# Changes to a nanobody against a DUF4314 protein

The target is a DUF4314 domain-containing protein from Oscillospiraceae.

Target sequence: MNRMPSKEQVEYIRERYPAGTRVILHAMGDPQAPPPGTGGTVVYVDDAGQIGVRWDSGSSLALIPGVDSFSRESAQEKNKLRRPQGAER

Starting nanobody, numbered sequentially along the chain: QVQLVESGGGMVQPGGSLRLSCAASGFTFDEYGMSWVRRAPGKGPEWVSTIDNIFGSTSYADSVKGRFTISRDNAKNTLYLQMNSLKPEDTALYYCARALLPQGLEGLDHWGQGTQVTVSS

Folding the sequences together gives this model.
Amino acid sequence: MNRMPSKEQVEYIRERYPAGTRVILHAMGDPQAPPPGTGGTVVYVDDAGQIGVRWDSGSSLALIPGVDSFSRESAQEKNKLRRPQGAER
Amino acid sequence: QVQLVESGGGMVQPGGSLRLSCAASGFTFDEYGMSWVRRAPGKGPEWVSTIDNIFGSTSYADSVKGRFTISRDNAKNTLYLQMNSLKPEDTALYYCARALLPQGLEGLDHWGQGTQVTVSS
């Protein structure tokens, strides 16, 4: 399944994961992968569509979209900008 | 908060077809892969199929390849399973699940309630 992505697919990856995007790792087959749940910051997307990440653990292993499992960090409760609706008196 | 609600199950004759749907809410649907899992009477869960969220790449258990097609509509937050050439051994409770891995039961972090599929004469 891990086929070389088309030019259109690479551009989609670049639009979805601009530099500075926060991601969370769920799974990677590399034995040197950070633990599941590790956060990281996108640094670049290369011409093969691989996502260069500076992981909070110190690793710089790239993400391969469609092969590795990851998500973008949401703007939910973990975001420092949270404004609870109807909470806190 | 994550909710997955399956529908479209029913009784069908061998050789027939059904299309299952799964309505997702409570999370950003396009950030996650999605899977179908089934549980036949008296048996443990069996992974059926997964579709990823980035390119829509699909994988299938050998037992269903060529007969089942997984798909998703991110605009409708809906996952589908088209089931063709159904056999009595496909009789099971079919679950929608959110998938962190490209195949298998490991990494399925939320499951729906299931929809019953019965294939019999």
């Amino acid at each position: 399944m891990n086929r070389m992505p088309s030019k259109e697919q690479v551009e989609y990856i670049r639009e979805r994961y601009p530099a500075g995007t926060r991601v969370i790792l769920h799974a990677m087959g590399d034995p040197q992968a950070p633990p599941p749940g590790t956060g990281g910051t996108v640094v670049y997307v290369d011409d093969a569509g691989q996502i260069g990440v500076r992981w909070d653990s110190g690793s710089s292993l790239a993400l391969i979209p469609g092969v590795d499992s990851f998500s973008r960090e949401s703007a939910q409760e973990k975001n420092k900008l949270r404004r609870p609706q109807g909470a806190e008196r | 908060q994550v909710q997955l609600v399956e529908s479209g199950g029913g009784m069908v004759q061998p050789g027939g077809s059904l299309r299952l749907s799964c309505a997702a809410s409570g999370f950003t649907f396009d950030e996650y892969g999605m899977s179908w899992v089934r549980r036949a009477p008296g048996k443990g869960p069996e992974w059926v199929s997964t579709i990823d969220n980035i390119f829509g790449s699909t994988s299938y258990a050998d037992s269903v390849k060529g007969r089942f097609t997984i798909s998703r509509d991110n605009a409708k937050n809906t996952l589908y399973l088209q089931m063709n050439s159904l056999k009595p051994e496909d009789t099971a409770l079919y679950y929608c699940a959110r998938a962190l891995l490209p195949q298998g039961l490991e990494g399925l972090d939320h499951w729906g309630q299931g929809t019953q599929v019965t294939v019999s004469s």

Every structure and every shift in binding described here is a prediction, not a measurement.

## F55S

With F55S in CDR2, the nanobody is predicted to bind more weakly. Its Phe55 lies against target Gln9, Ile13 and Pro65, whereas the serine mutant cannot be placed reliably on the target. A small hydroxyl side chain is probably a poor substitute for a ring covering this largely nonpolar patch. The starting design remains the incumbent.

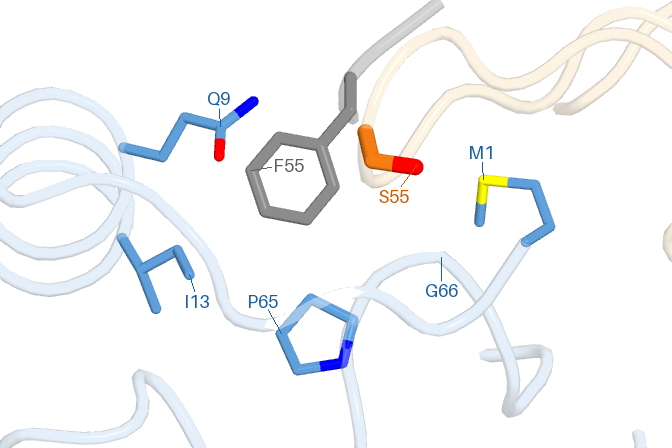
F55S laid onto the earlier pose, with the old side chain in gray, the new one in orange and target residues, including Gln9, Ile13 and Pro65, in blue. Here and below, any dashes link polar atoms that lie close in one sampled model; a bond that most other predictions lack is treated as absent in the text.

## T28L

The CDR1 change T28L leaves predicted affinity about the same. Thr28 has no consistent partner, and leucine only grazes target Ser74, apparently burying too little surface to matter. The incumbent keeps threonine.

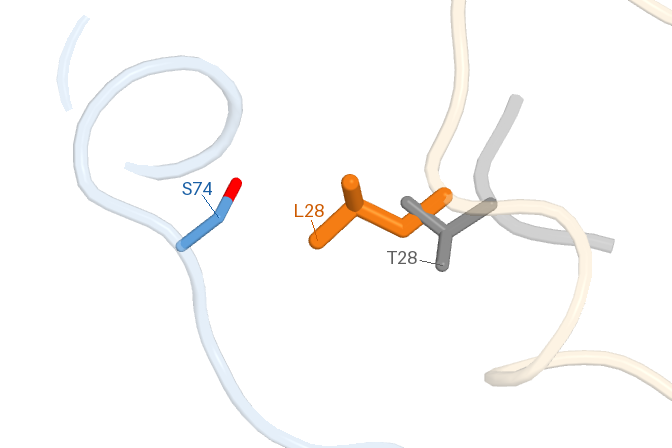
T28L beside target Ser74.

## I54F

Computed binding goes down with I54F in CDR2. Ile54 rests against target Pro65 and Phe70, but the mutant has no dependable binding pose. Both side chains are hydrophobic, so the likely problem is shape: a broad, rigid ring may not fit where branched isoleucine does.

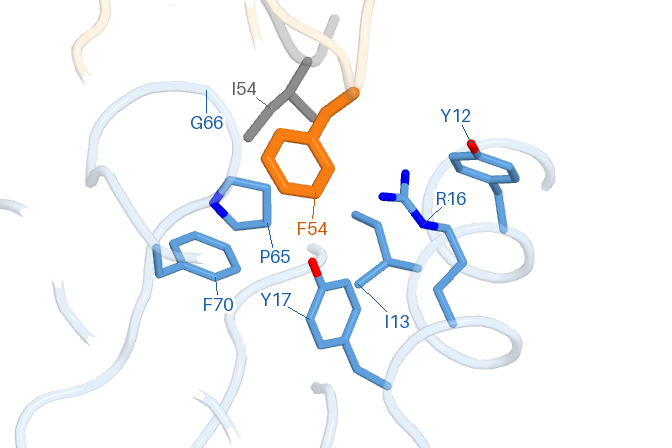
I54F among target residues including Tyr12, Pro65 and Phe70.

## D30L, I54L and F55L

The mutant combining D30L in CDR1 with I54L and F55L in CDR2 ranks worse. In the incumbent, Asp30 makes a salt bridge and a backbone hydrogen bond with target Arg16, while Ile54 and Phe55 both meet target Pro65. The leucines remove the charge and reshape the hydrophobic pair, leaving the pose uncertain. Any of them could be responsible.

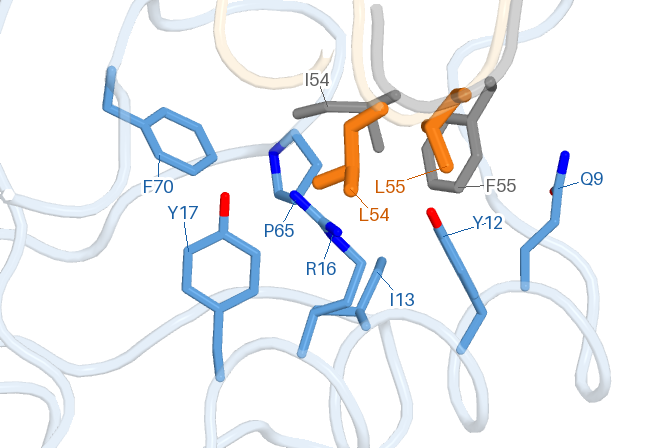
I54L and F55L near target Gln9, Ile13, Pro65 and Phe70.

## E31H

E31H, in CDR1, is expected to reduce affinity. Glu31 forms salt bridges with target Arg16 and Arg72, and also lies along Arg72 and hydrogen-bonds to its backbone. Histidine is shorter and mostly neutral, so it presumably cannot stand in for a carboxylate between these arginines. No trustworthy pose emerges for it.

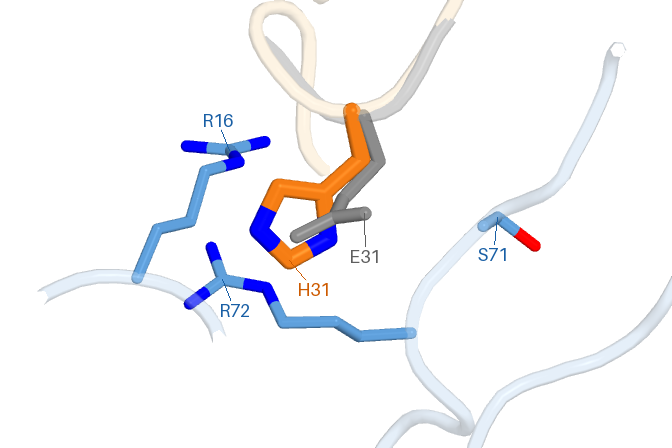
E31H superimposed on the earlier pose, with target Arg16, Ser71 and Arg72.

## D30G, I54L and S57R

When D30G in CDR1 joins I54L and S57R in CDR2, predicted affinity decreases. Glycine cannot make Asp30's salt bridge to target Arg16, and leucine alters the branching beside target Pro65 and Phe70. Ser57, which only brushes target Met1, gives way to a long, positive side chain. The mutant's placement is unresolved, and the effects cannot be separated.

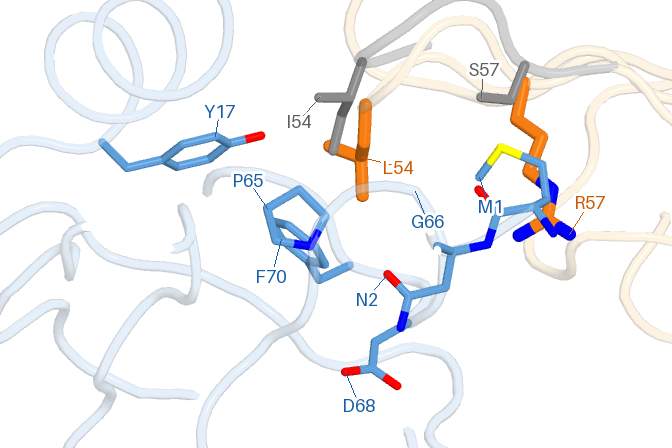
I54L and S57R laid onto the earlier pose, near target Met1, Pro65, Asp68 and Phe70.

## D30Y

The single CDR1 change D30Y ranks worse. Tyrosine replaces the acid paired with target Arg16, and the complex is no longer modelled with confidence. This isolates a preference for aspartate over tyrosine, though either lost charge or added bulk could explain it.

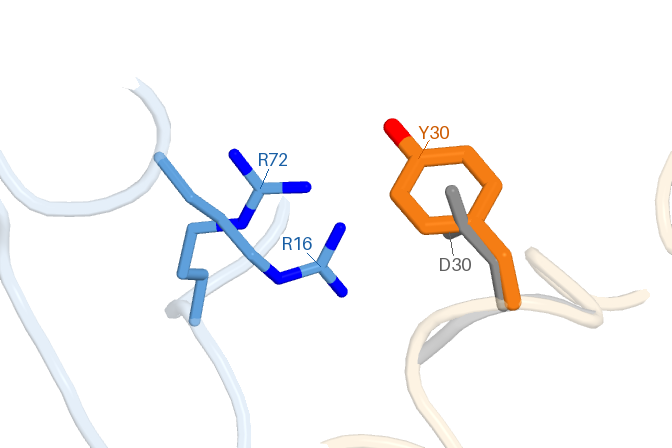
D30Y overlaid on the earlier pose, with target Arg16 and Arg72.

## L101W

Computed binding is essentially unchanged by L101W in CDR3. Leucine touches target Ala27, and tryptophan does the same without finding another partner. The position seems to have room for a large ring but little to offer it, and Leu101 stays.

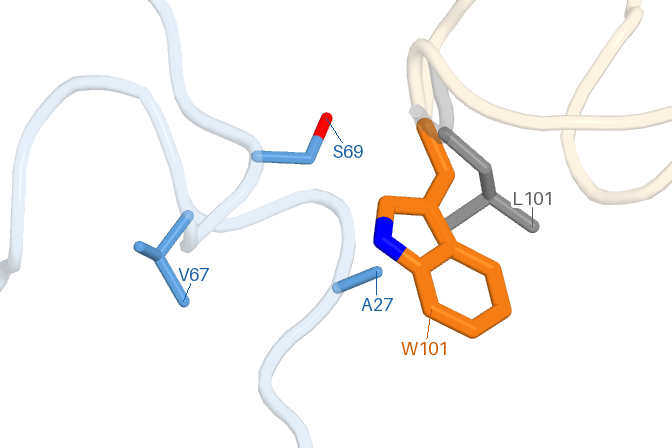
L101W with target Ala27, Val67 and Ser69.

## E31W and G56N

A mutant carrying E31W in CDR1 and G56N in CDR2 is predicted to bind more weakly. Its pose is too uncertain to assign new contacts. Gly56 has no stable contact to lose, whereas Glu31 pairs with target Arg16 and Arg72, so the bulky, uncharged tryptophan is the likelier cause.

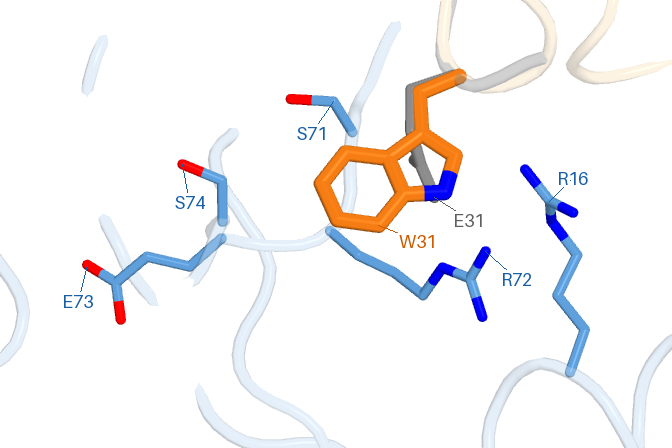
E31W laid onto the earlier pose, near target Arg16, Ser71 and Arg72.

## E31R and L100D

Predicted affinity decreases with E31R in CDR1 plus L100D in CDR3. In the incumbent's geometry, Arg31 would face the like charges of target Arg16 and Arg72. Asp100 would put a charge where leucine lies against target His26, beside a backbone hydrogen bond to target Ser69. Either could hurt, and there is no reliable pose to inspect. The starting design is still the incumbent.

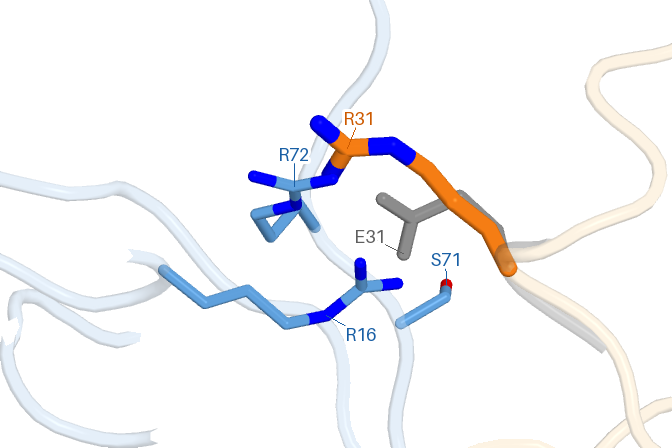
E31R superimposed on the earlier pose, with target Arg16, Ser71 and Arg72.

## Y32L and S57W

Together, Y32L in CDR1 and S57W in CDR2 are expected to enhance affinity greatly. Where Ser57 only skims target Met1, Trp57 spreads across target Arg3, Met4, Pro5 and Gly66. A flat indole suits such a surface of proline ring, aliphatic carbon and exposed backbone. Nearby, binder Ile54 gains contact with target Tyr12 and binder Phe55 with target Pro5, while binder Glu31 adds a backbone hydrogen bond to target Ser71.

Position 32 makes only glancing contact with target His26 and Ser71 before and after. Tryptophan therefore looks like the main contributor, although this mutant does not isolate it. Both changes enter the incumbent.

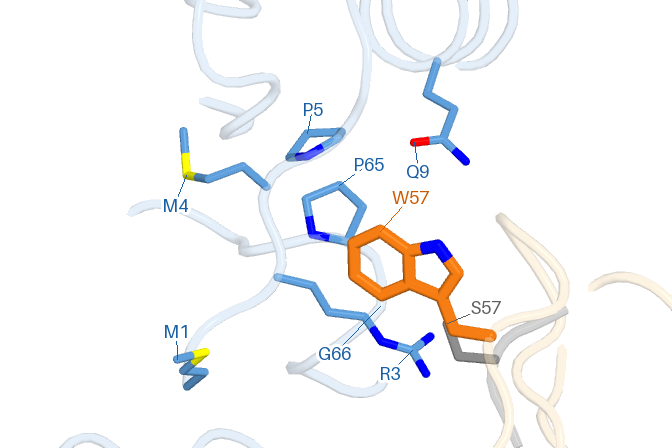
S57W with target residues including Arg3, Met4, Pro5 and Gly66.

## F27V, T28L and G56N

Computed binding goes up when F27V and T28L in CDR1 are combined with G56N in CDR2. None of the old residues has a steady partner. Now Val27 meets target Asn79 and Leu28 settles against target Ala75 and Gln76, while Asn56 remains unengaged. Binder Glu31 trades its hydrogen bond to target Ser71 for contact with Ala75, and binder Leu32 and Leu100 close against target His26 and Ser69, respectively.

The gain plausibly comes from CDR1 engaging the target's C-terminal loop. T28L alone was neutral in the starting design, so any benefit from it seems to depend on its neighbours. All three changes are carried forward.

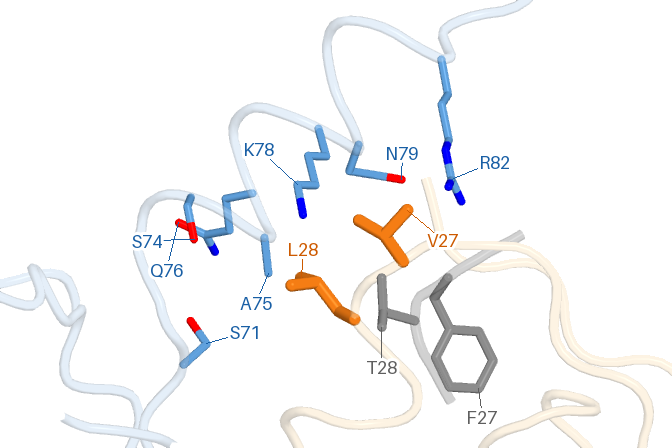
F27V and T28L near target Ala75, Gln76 and Asn79.

## V27N and F55Y

The pair V27N in CDR1 and F55Y in CDR2 ranks worse than the incumbent. Asn27 exchanges valine's contact with target Asn79 for one with Lys78 and a hydrogen bond to the Ala75 backbone. Tyr55 keeps phenylalanine's target partners, Pro5, Gln9, Ile13 and Pro65, but binder Trp57 loses target Gly66. Both changes add polar groups, which may cost more to strip of water than the new hydrogen bond repays. Neither is kept.

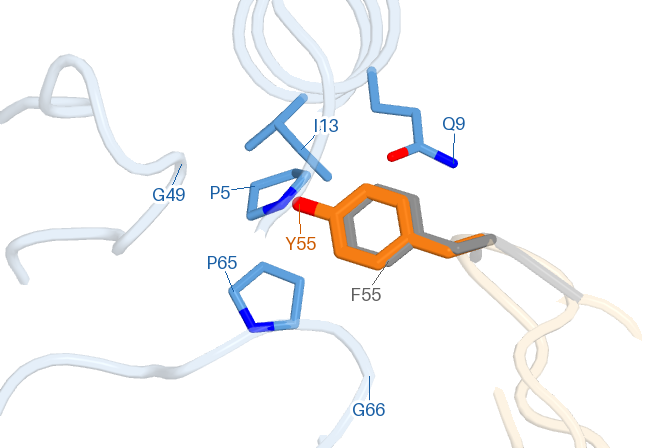
F55Y among target Pro5, Gln9, Ile13 and Pro65.

## N56G and W57T

With N56G and W57T in CDR2, predicted affinity decreases sharply. Position 56 has no regular contact either way, but Thr57 merely brushes target Met1 instead of covering Arg3, Met4, Pro5 and Gly66. Binder Phe55 also loses target Pro5, and binder Thr58 loses a backbone hydrogen bond to target Arg3. The missing indole is the probable cause, and the incumbent stands.

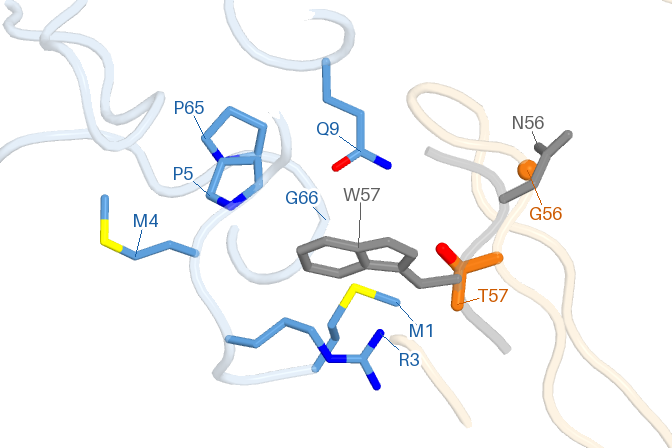
N56G and W57T near target Met1, Arg3, Met4, Pro5 and Gly66.

## N53S

The CDR2 mutant N53S is predicted to bind more tightly. Asn53 lightly touches target Arg16 and serine has no lasting contact, so the local contacts do not explain the result. The gains appear elsewhere, at target Ser69, which picks up contact with binder Leu32 and regains its backbone hydrogen bond with binder Leu100. Perhaps the smaller residue lets the loops seat better. This mutant becomes the incumbent.

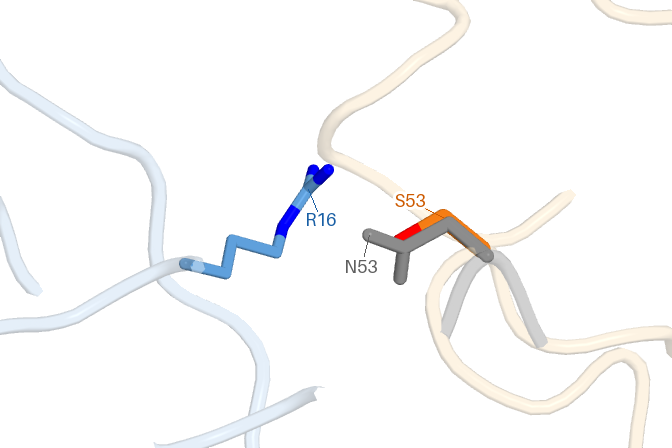
N53S beside target Arg16.

## W57S

Computed binding goes down steeply with the CDR2 reversion W57S. Serine holds none of tryptophan's contacts with target Arg3, Met4, Pro5 and Gly66. The losses also spread: binder Leu28, Leu32 and Phe55 part from target Ala75, Ser69 and Pro5, respectively. This single change isolates the importance of Trp57 and suggests that it steadies the wider interface. Tryptophan stays.

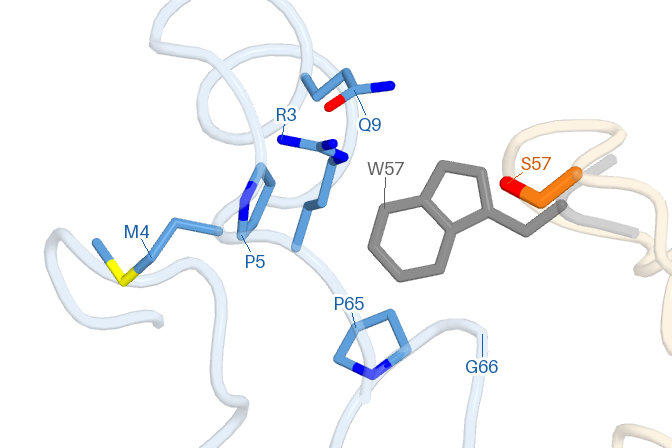
W57S with target residues including Arg3, Met4, Pro5 and Gly66.

## The resulting design

The best design overall is the incumbent established by N53S, carrying F27V, T28L, Y32L, N53S, G56N and S57W. It ranks far better than the start, and its interface is predicted with confidence.

Final sequence: QVQLVESGGGMVQPGGSLRLSCAASGVLFDELGMSWVRRAPGKGPEWVSTIDSIFNWTSYADSVKGRFTISRDNAKNTLYLQMNSLKPEDTALYYCARALLPQGLEGLDHWGQGTQVTVSS

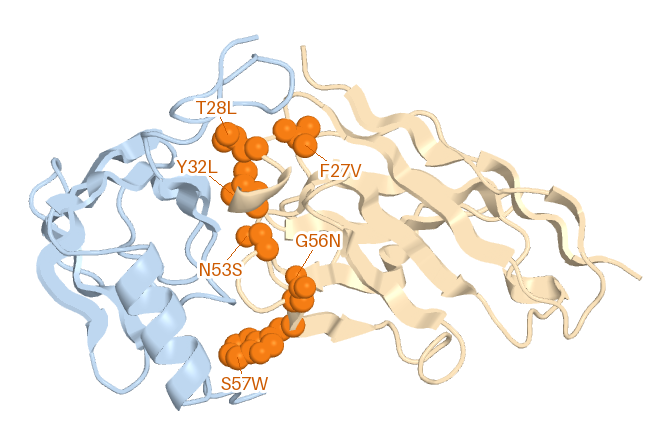
The whole final complex, with the target in pale blue, the nanobody in pale orange and the side chains that differ from the start as orange spheres.

## What this target wants from a binder

Above all, the predictions favor a hydrophobic CDR2 of particular shape. Trp57 supplies a large aromatic face for target Arg3, Met4, Pro5 and Gly66. Phe55 offers a nonpolar ring to target Pro5, Gln9, Ile13 and Pro65, and the branched Ile54 fits against target Tyr12, Pro65 and Phe70.

In CDR1 they favor acids. Glu31 bridges target Arg16 and Arg72, and every mutant replacing Asp30 ranks worse, although the final model retains only its backbone hydrogen bond to Arg16. Aliphatic residues fill out the interface: Leu28 against target Ala75 and Gln76, and Leu32 and Leu100 against target His26 and Ser69, though their separate contributions are unproven. Binder position 53 does better with serine than asparagine, and position 101 accepts leucine or tryptophan.

The single changes argue against serine at binder positions 55 and 57, phenylalanine at 54, tyrosine at 30 and histidine at 31. Less directly, the combined changes suggest that predicted affinity also suffers from bulk or positive charge at 31, and from adding polar groups at 27 and 55 together.